Client: Which surface of the target, acyl carrier protein from the Terrabacteria group, does this 73-residue minibinder cover?

Target sequence: MLELVKEILSKQLRINADDITAETSIREDLGVDSLDVVEMLMSIEEETGVVVPDDAIMNLKTVGDVAKYIEDNK

Starting binder: SREESAFREAVALYERVRPRRFSSRAELRRALKKLHNDLEAAVDRNRISESSREGFFILQIIMLRSIWLEFLQ

A model of the two together, with the target as the first chain:
């Protein structure tokens, strides 16, 4: 799932997926705003069927956190 | 408090957009971008504490996503 999340973010933010790692901070390293996060979450739902609930959002700080959540809930 | 004032402004901004119907994803995204900008301005105007900014960021995500999910229904 890590590679899928990297591809979603790469397309959305127009950055090289190779520059994204599991340790990359979504907010601090990628500088995303709240709408960027929403778009990412909607793309994840479209691609995987996994819905990230509101109470899980605050715990998803890195790209790896998101990938693990998807893997654990697919 | 400053946080209470920011929250009330955020709710008011959200409620003006929440009942809107959108005819396309492009229209939705433009409206959500404007709402995001208005929410950021409300946070800035109310000068909330640094420790409160993460909570407002999460609140913004919840508000924006709820509108997007309604569009998909």
């Amino acid at each position: 799932m890590l590679e899928l999340v990297k591809e979603i973010l790469s397309k959305q933010l127009r950055i090289n997926a190779d520059d994204i790692t599991a340790e990359t901070s979504i907010r601090e390293d990628l500088g995303v705003d709240s709408l960027d996060v929403v778009e990412m979450l909607m793309s994840i739902e479209e691609e995987t069927g996994v819905v990230v609930p509101d109470d899980a959002i605050m715990n998803l700080k890195t790209v790896g956190d998101v990938a693990k959540y998807i893997e654990d809930n697919k | 408090s400053r946080e209470e004032s920011a929250f009330r402004e955020a709710v008011a901004l959200y409620e003006r957009v929440r009942p809107r119907r959108f005819s396309s994803r492009a229209e939705l995204r433009r409206a959500l971008k404007k709402l995001h900008n208005d929410l950021e301005a409300a946070v800035d105007r109310n000068r909330i504490s640094e420790s409160s900014r993460e909570g407002f960021f999460i609140l913004q995500i919840i508000m924006l996503r709820s509108i997007w999910l309604e569009f998909l229904q």

Consultant: A largely helical patch, where target Leu35, Val37, Val38, Met42 and Ile57 lie among the acidic Asp33, Glu39, Glu45 and Asp54. The binder covers it with its second and third helices. All structures and binding effects here are computed predictions, not experimental measurements.

Client: How is the binder variant His36Tyr + Ile61Tyr classified: affinity-enhancing, affinity-reducing or neutral?

Consultant: Affinity-reducing, by prediction, so the starting design remains the template, the best so far. Tyr36 in helix 2 lies against target Asp33, as histidine does. Tyr61 in helix 3 leaves target Ser34 and reaches Leu41 and Asp54, while binder Arg65 loses its hydrogen bond to the target's Val52 backbone. The larger ring may crowd that arginine.

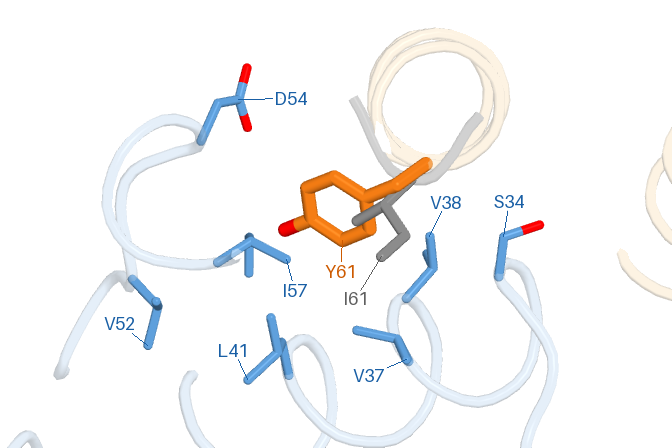
Ile61Tyr, with the old side chain gray, the new one orange, and target residues including Val37, Val38 and Asp54 blue. The close-ups each come from a single predicted structure, whose polar contacts are dashed; the text follows the consensus of the predictions, so the two can differ.

Client: Gain, loss or no change from Ile62Glu + Leu72Phe?

Consultant: A large predicted loss. Ile62 in helix 3 rests against target Asp54, so glutamate there brings two negative charges together, which probably repel. Near the binder's end, Phe72 also gives up leucine's faint contact with target Met42.

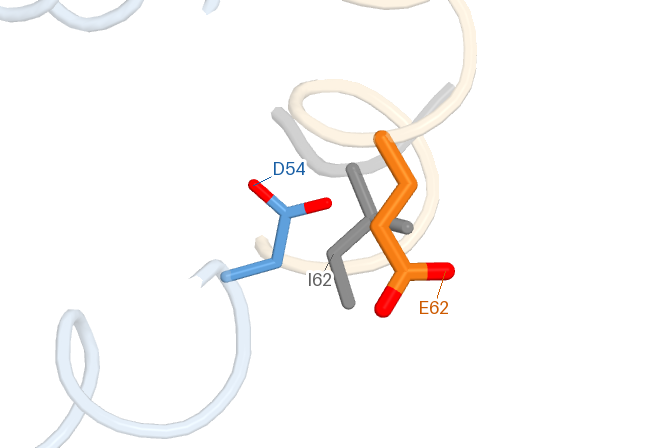
Ile62Glu beside target Asp54.

Client: Which way does Glu54Leu + Phe57Gly shift affinity?

Consultant: Sharply downward, in the prediction. In helix 3, Glu54 forms a salt bridge with target Lys61, and Phe57 covers target Arg27, Asp33, Ser34 and Val37. Leucine makes no lasting contact and glycine only grazes that serine, so a charge pair and a broad packing surface vanish together.

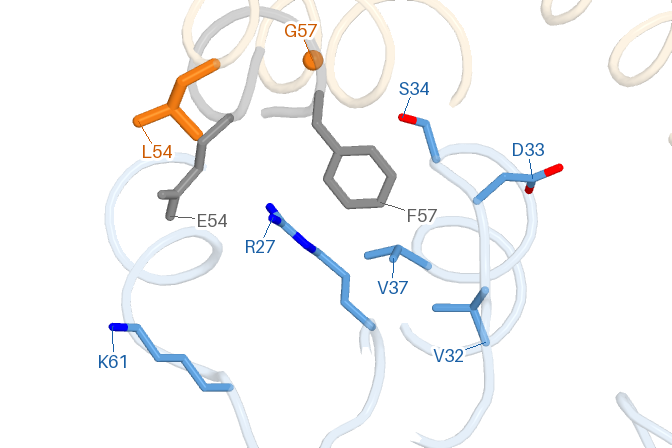
Glu54Leu + Phe57Gly with target Arg27, Asp33, Ser34, Val37 and Lys61.

Client: Is Lys33Arg + His36Leu enhancing, reducing or neutral?

Consultant: Predicted to be affinity-enhancing, and it becomes the template. Both swaps sit in helix 2. Arg33 keeps lysine's salt bridge to target Asp33 and its contact with target Leu35. Where histidine meets only target Asp33, Leu36 also covers target Ser34 and Leu35, and binder Phe57 gains a backbone hydrogen bond to that serine. Leucine plausibly fits more snugly, though the swaps arrive together.

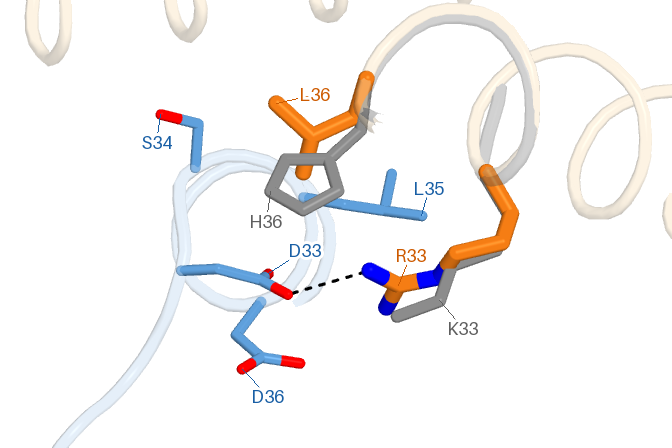
Lys33Arg + His36Leu with target Asp33, Ser34, Leu35 and Asp36.

Client: Does Arg33Tyr + Arg65Val bring a gain, a loss or no change?

Consultant: A large computed loss. Tyr33 still touches target Leu35 but cannot form the salt bridge with target Asp33. Arg65 in helix 3 lies along target Val38, Leu41 and Met42, bonds to the Val52 backbone and pairs with Asp54. Short, uncharged valine hardly reaches that surface. Stripping partners from two target acids is probably costly.

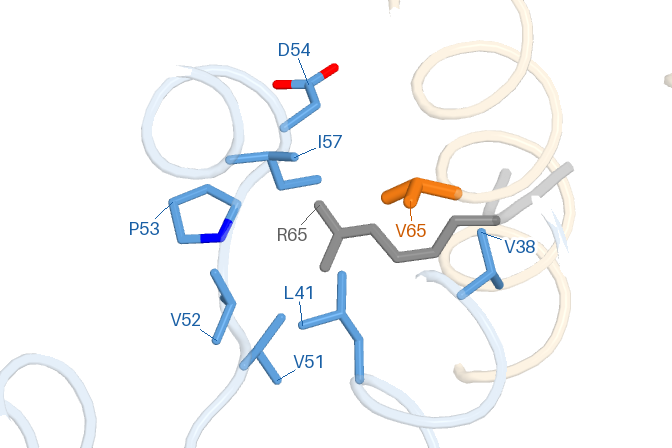
Arg65Val with target Val38, Leu41, Val52 and Asp54.

Client: Where does Leu32Ile + Phe57Leu move affinity?

Consultant: Downward; it is expected to drop steeply. Ile32 in helix 2 preserves the contact with target Leu35. Leu57 retains only target Arg27, losing the ring's other packing and the backbone hydrogen bond to target Ser34. This suggests that hydrophobicity alone cannot replace phenylalanine's broad, flat shape.

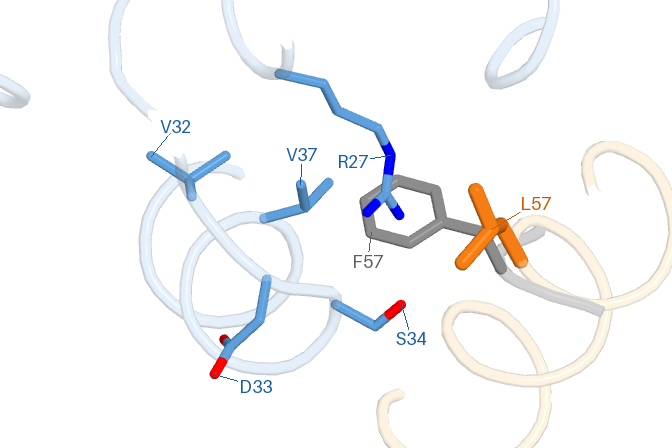
Phe57Leu with target Arg27, Asp33, Ser34 and Val37.

Client: How would you classify Arg29Gly + Leu64Ile?

Consultant: As roughly neutral in the prediction, so the template stays. Glycine in helix 2 removes Arg29's salt bridge with target Glu39. Ile64 in helix 3 keeps leucine's contacts with target Ser34 and Leu35 and adds Val38. Either that bridge matters little or the added packing offsets its loss.

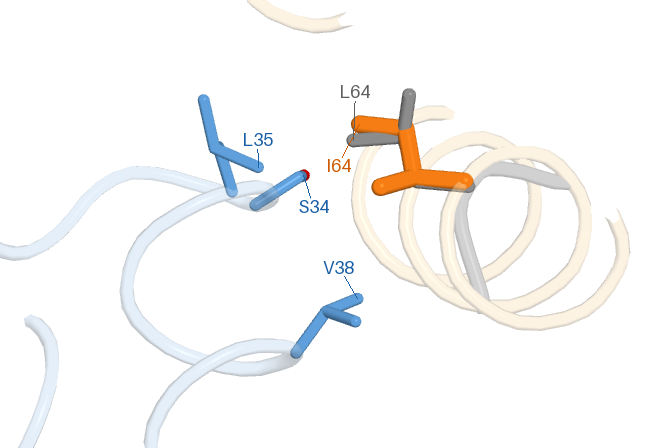
Leu64Ile with target Ser34, Leu35 and Val38.

Client: Gain, loss or no change from Leu32Phe + Glu54Leu?

Consultant: A heavy loss is predicted. Leu54 only brushes target Arg27 and Lys61, with no salt bridge. Phe32 still meets target Leu35, but binder Arg33 loses that residue and binder Leu36 loses target Ser34. The bulky ring may displace its neighbours, an effect that cannot be separated here from the missing charge.

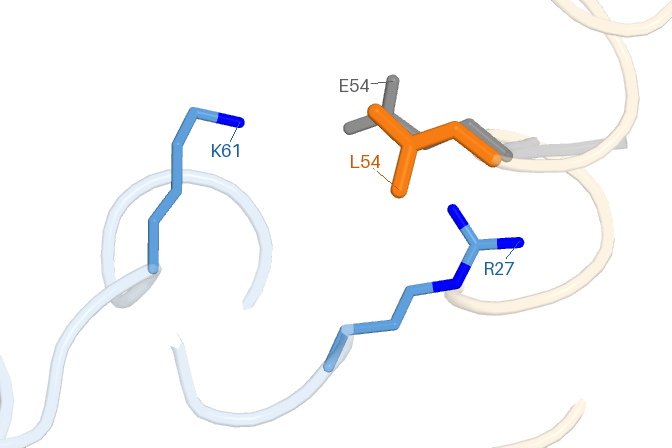
Glu54Leu with target Arg27 and Lys61.

Client: Predict the direction for Ile58Phe + Leu64Ser.

Consultant: Downward; modelled affinity falls a long way. Phe58 in helix 3 keeps isoleucine's contact with target Met58 and adds Ile57. Small, polar Ser64, however, abandons target Ser34 and Leu35 and scarcely reaches Val38. Binder Glu54 also loses its salt bridge, and binder Phe57 part of its hold. An extra contact at one position need not improve the whole interface.

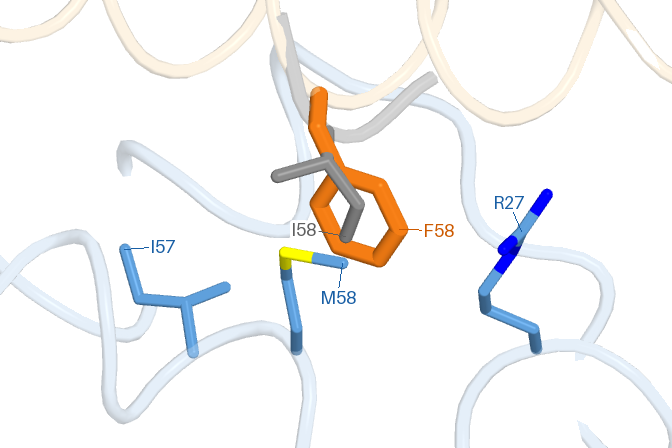
Ile58Phe with target Arg27, Ile57 and Met58.

Client: Which class does Arg29Tyr + Leu64Ala fall into?

Consultant: Affinity-reducing, as computed. Tyr29 trades the bridge to target Glu39 for contact with target Leu35. Ala64 merely skims target Val38, and binder Phe57 loses its backbone hydrogen bond. Since losing Arg29 is tolerated alongside Ile64, the shrunken side chain at 64 is the likelier cause.

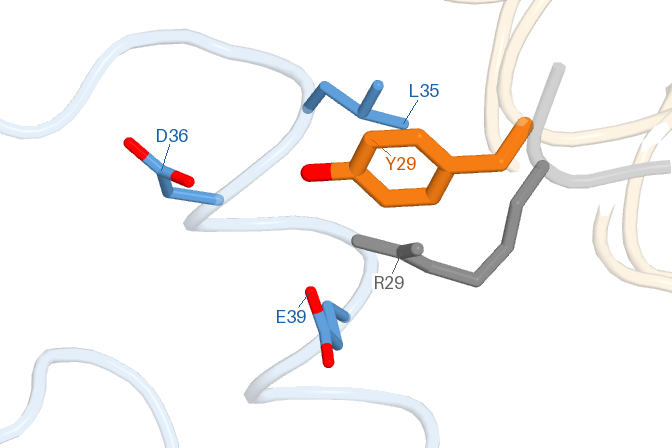
Arg29Tyr with target Leu35, Asp36 and Glu39.

Client: Is Arg53Asp + Arg65Tyr a gain, a loss or no change?

Consultant: A large predicted loss, and the variant has no reliable placement on the target, so its contacts are unknown. In the template's helix 3, Arg53 only grazes target Arg27, whereas Arg65 supplies packing, a hydrogen bond and a salt bridge. Losing Arg65 is a plausible but unproven explanation.

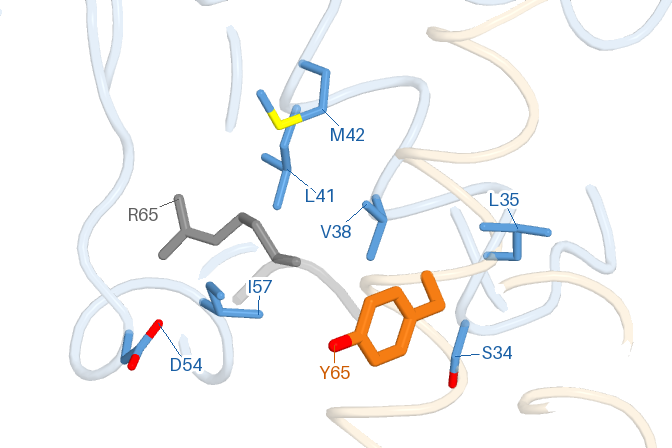
Arg65Tyr, laid onto the template's pose, with target Val38, Leu41, Met42 and Asp54.

Client: Which way does affinity go with Ile62Ala + Leu64Ala?

Consultant: Far downward, by prediction. Ala62 still touches target Asp54, while Ala64 meets target Val38 in place of Ser34 and Leu35. Binder Leu36 loses target Asp33, binder Phe57 loses its hydrogen bond, and binder Glu54 switches from target Lys61 to Arg27. Trimming both side chains probably changes how helix 3 sits.

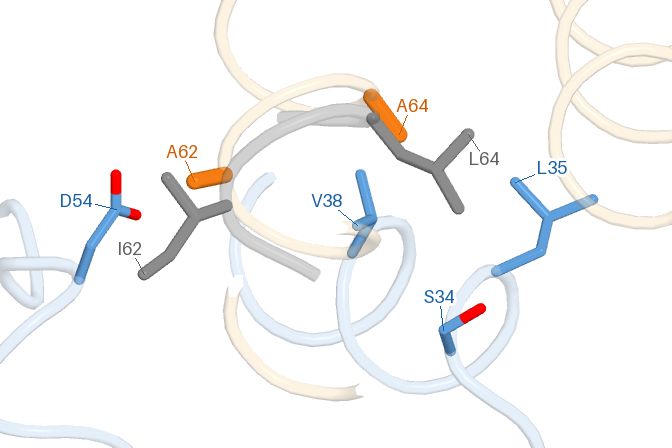
Ile62Ala + Leu64Ala with target Ser34, Leu35, Val38 and Asp54.

Client: Enhancing, reducing or neutral for Leu36Met + Ile61Lys?

Consultant: Strongly affinity-reducing, as modelled. Met36 touches the same residues as leucine. Lys61 gains a hydrogen bond to target Ser34, but loses isoleucine's packing against target Val37 and Val38 and brings a positive charge near target Arg27. A charged group seems ill suited to this nonpolar spot.

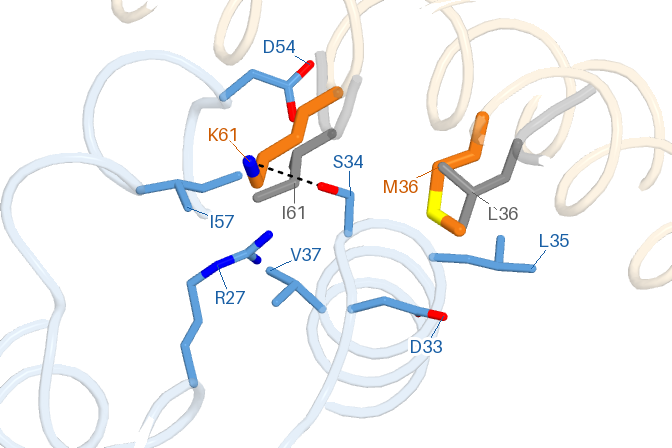
Leu36Met + Ile61Lys with target Arg27, Asp33, Ser34, Leu35 and Val37.

Client: Gain, loss or no change from Arg33Lys + Leu72Met?

Consultant: Essentially no predicted change, and the template keeps Arg33. Lysine likewise pairs with target Asp33 and lies against Leu35, while Met72 is as marginal on target Met42 as leucine is. Either positive residue seems to serve at 33, which points to His36Leu as the likelier source of the earlier gain.

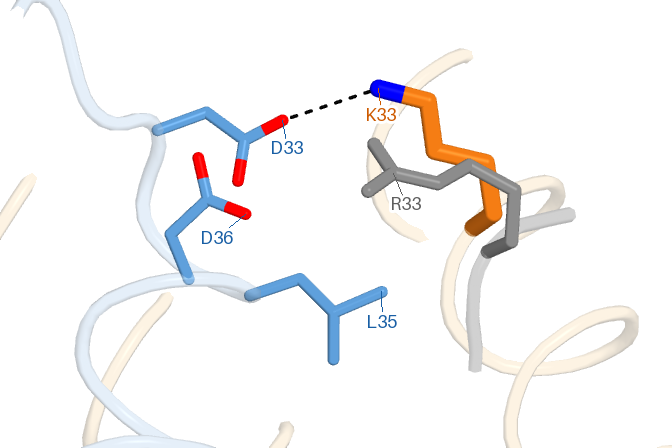
Arg33Lys with target Asp33, Leu35 and Asp36.

Client: In which direction does Arg33Gly + Leu72Phe shift affinity?

Consultant: Downward; a drop is expected. Gly33 loses the salt bridge to target Asp33 and nearly all contact with target Leu35, and glycine may also loosen the helix. Phe72 finds no stable partner, but the leucine it replaces has little contact to lose, so position 33 is the stronger suspect.

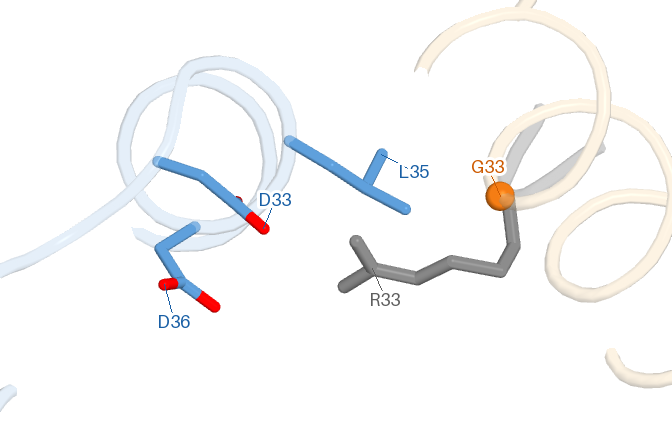
Arg33Gly with target Asp33, Leu35 and Asp36.

Client: How is Ala10His + Leu69Arg classified?

Consultant: Affinity-enhancing, by prediction, and it becomes the template. Position 10 in helix 1 has no persistent target contact before or after. In helix 3, Arg69 exchanges leucine's packing on target Met42 for a salt bridge with target Glu45, which binder Arg65 now pairs with too. That charge pairing probably explains the gain, although an indirect effect of His10 remains possible.

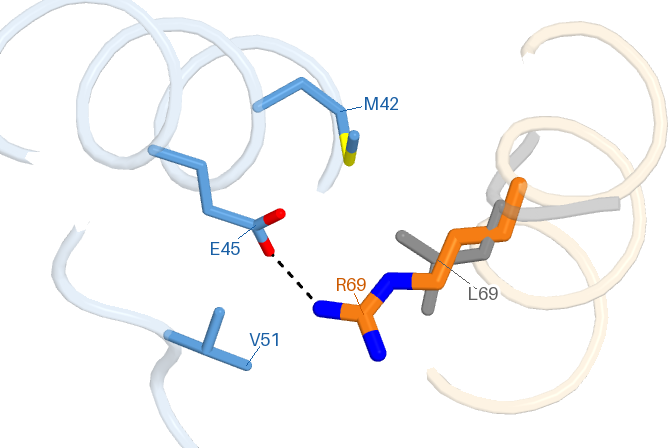
Leu69Arg with target Met42, Glu45 and Val51.

Client: Which design is best overall?

Consultant: The starting binder with Ala10His + Lys33Arg + His36Leu + Leu69Arg. It is predicted to bind better than the start, with a confidently modelled interface.

Final sequence: SREESAFREHVALYERVRPRRFSSRAELRRALRKLLNDLEAAVDRNRISESSREGFFILQIIMLRSIWREFLQ

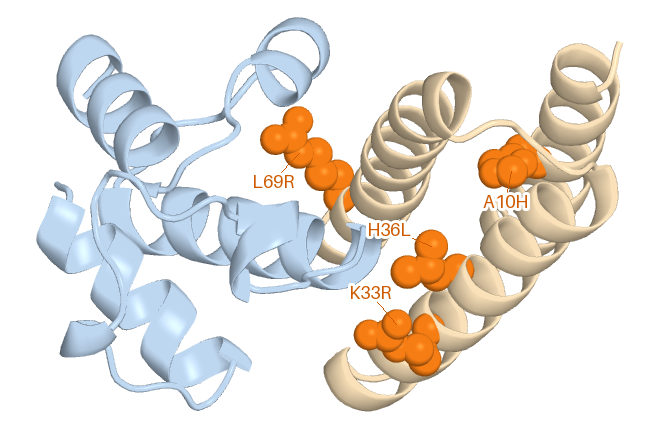
The whole final complex, with the target pale blue, the binder pale orange and the side chains that differ from the start as orange spheres.

Client: So what does this target want from a binder?

Consultant: The predictions favor a close-fitting nonpolar centre bordered by matching charges, though paired swaps make each position's role an inference. At the centre, they favor binder Phe57 for its broad ring, Ile61 against target Val37 and Val38, and Leu36 with leucine or isoleucine at 64 over target Ser34 and Leu35.

Around that, they favor arginine or lysine at binder position 33 for target Asp33, Arg65 for target Asp54 and the Val52 backbone, Arg69 for target Glu45, and probably Glu54 for target Lys61. Binder positions 29 and 72 appear less demanding.

They disfavor shrinking binder residues 57 or 64, removing the positive charge at 33 or 65, and placing like charges together, as glutamate at 62 and lysine at 61 do. Added bulk is no shortcut either: every variant that introduces phenylalanine or tyrosine is predicted to bind less well.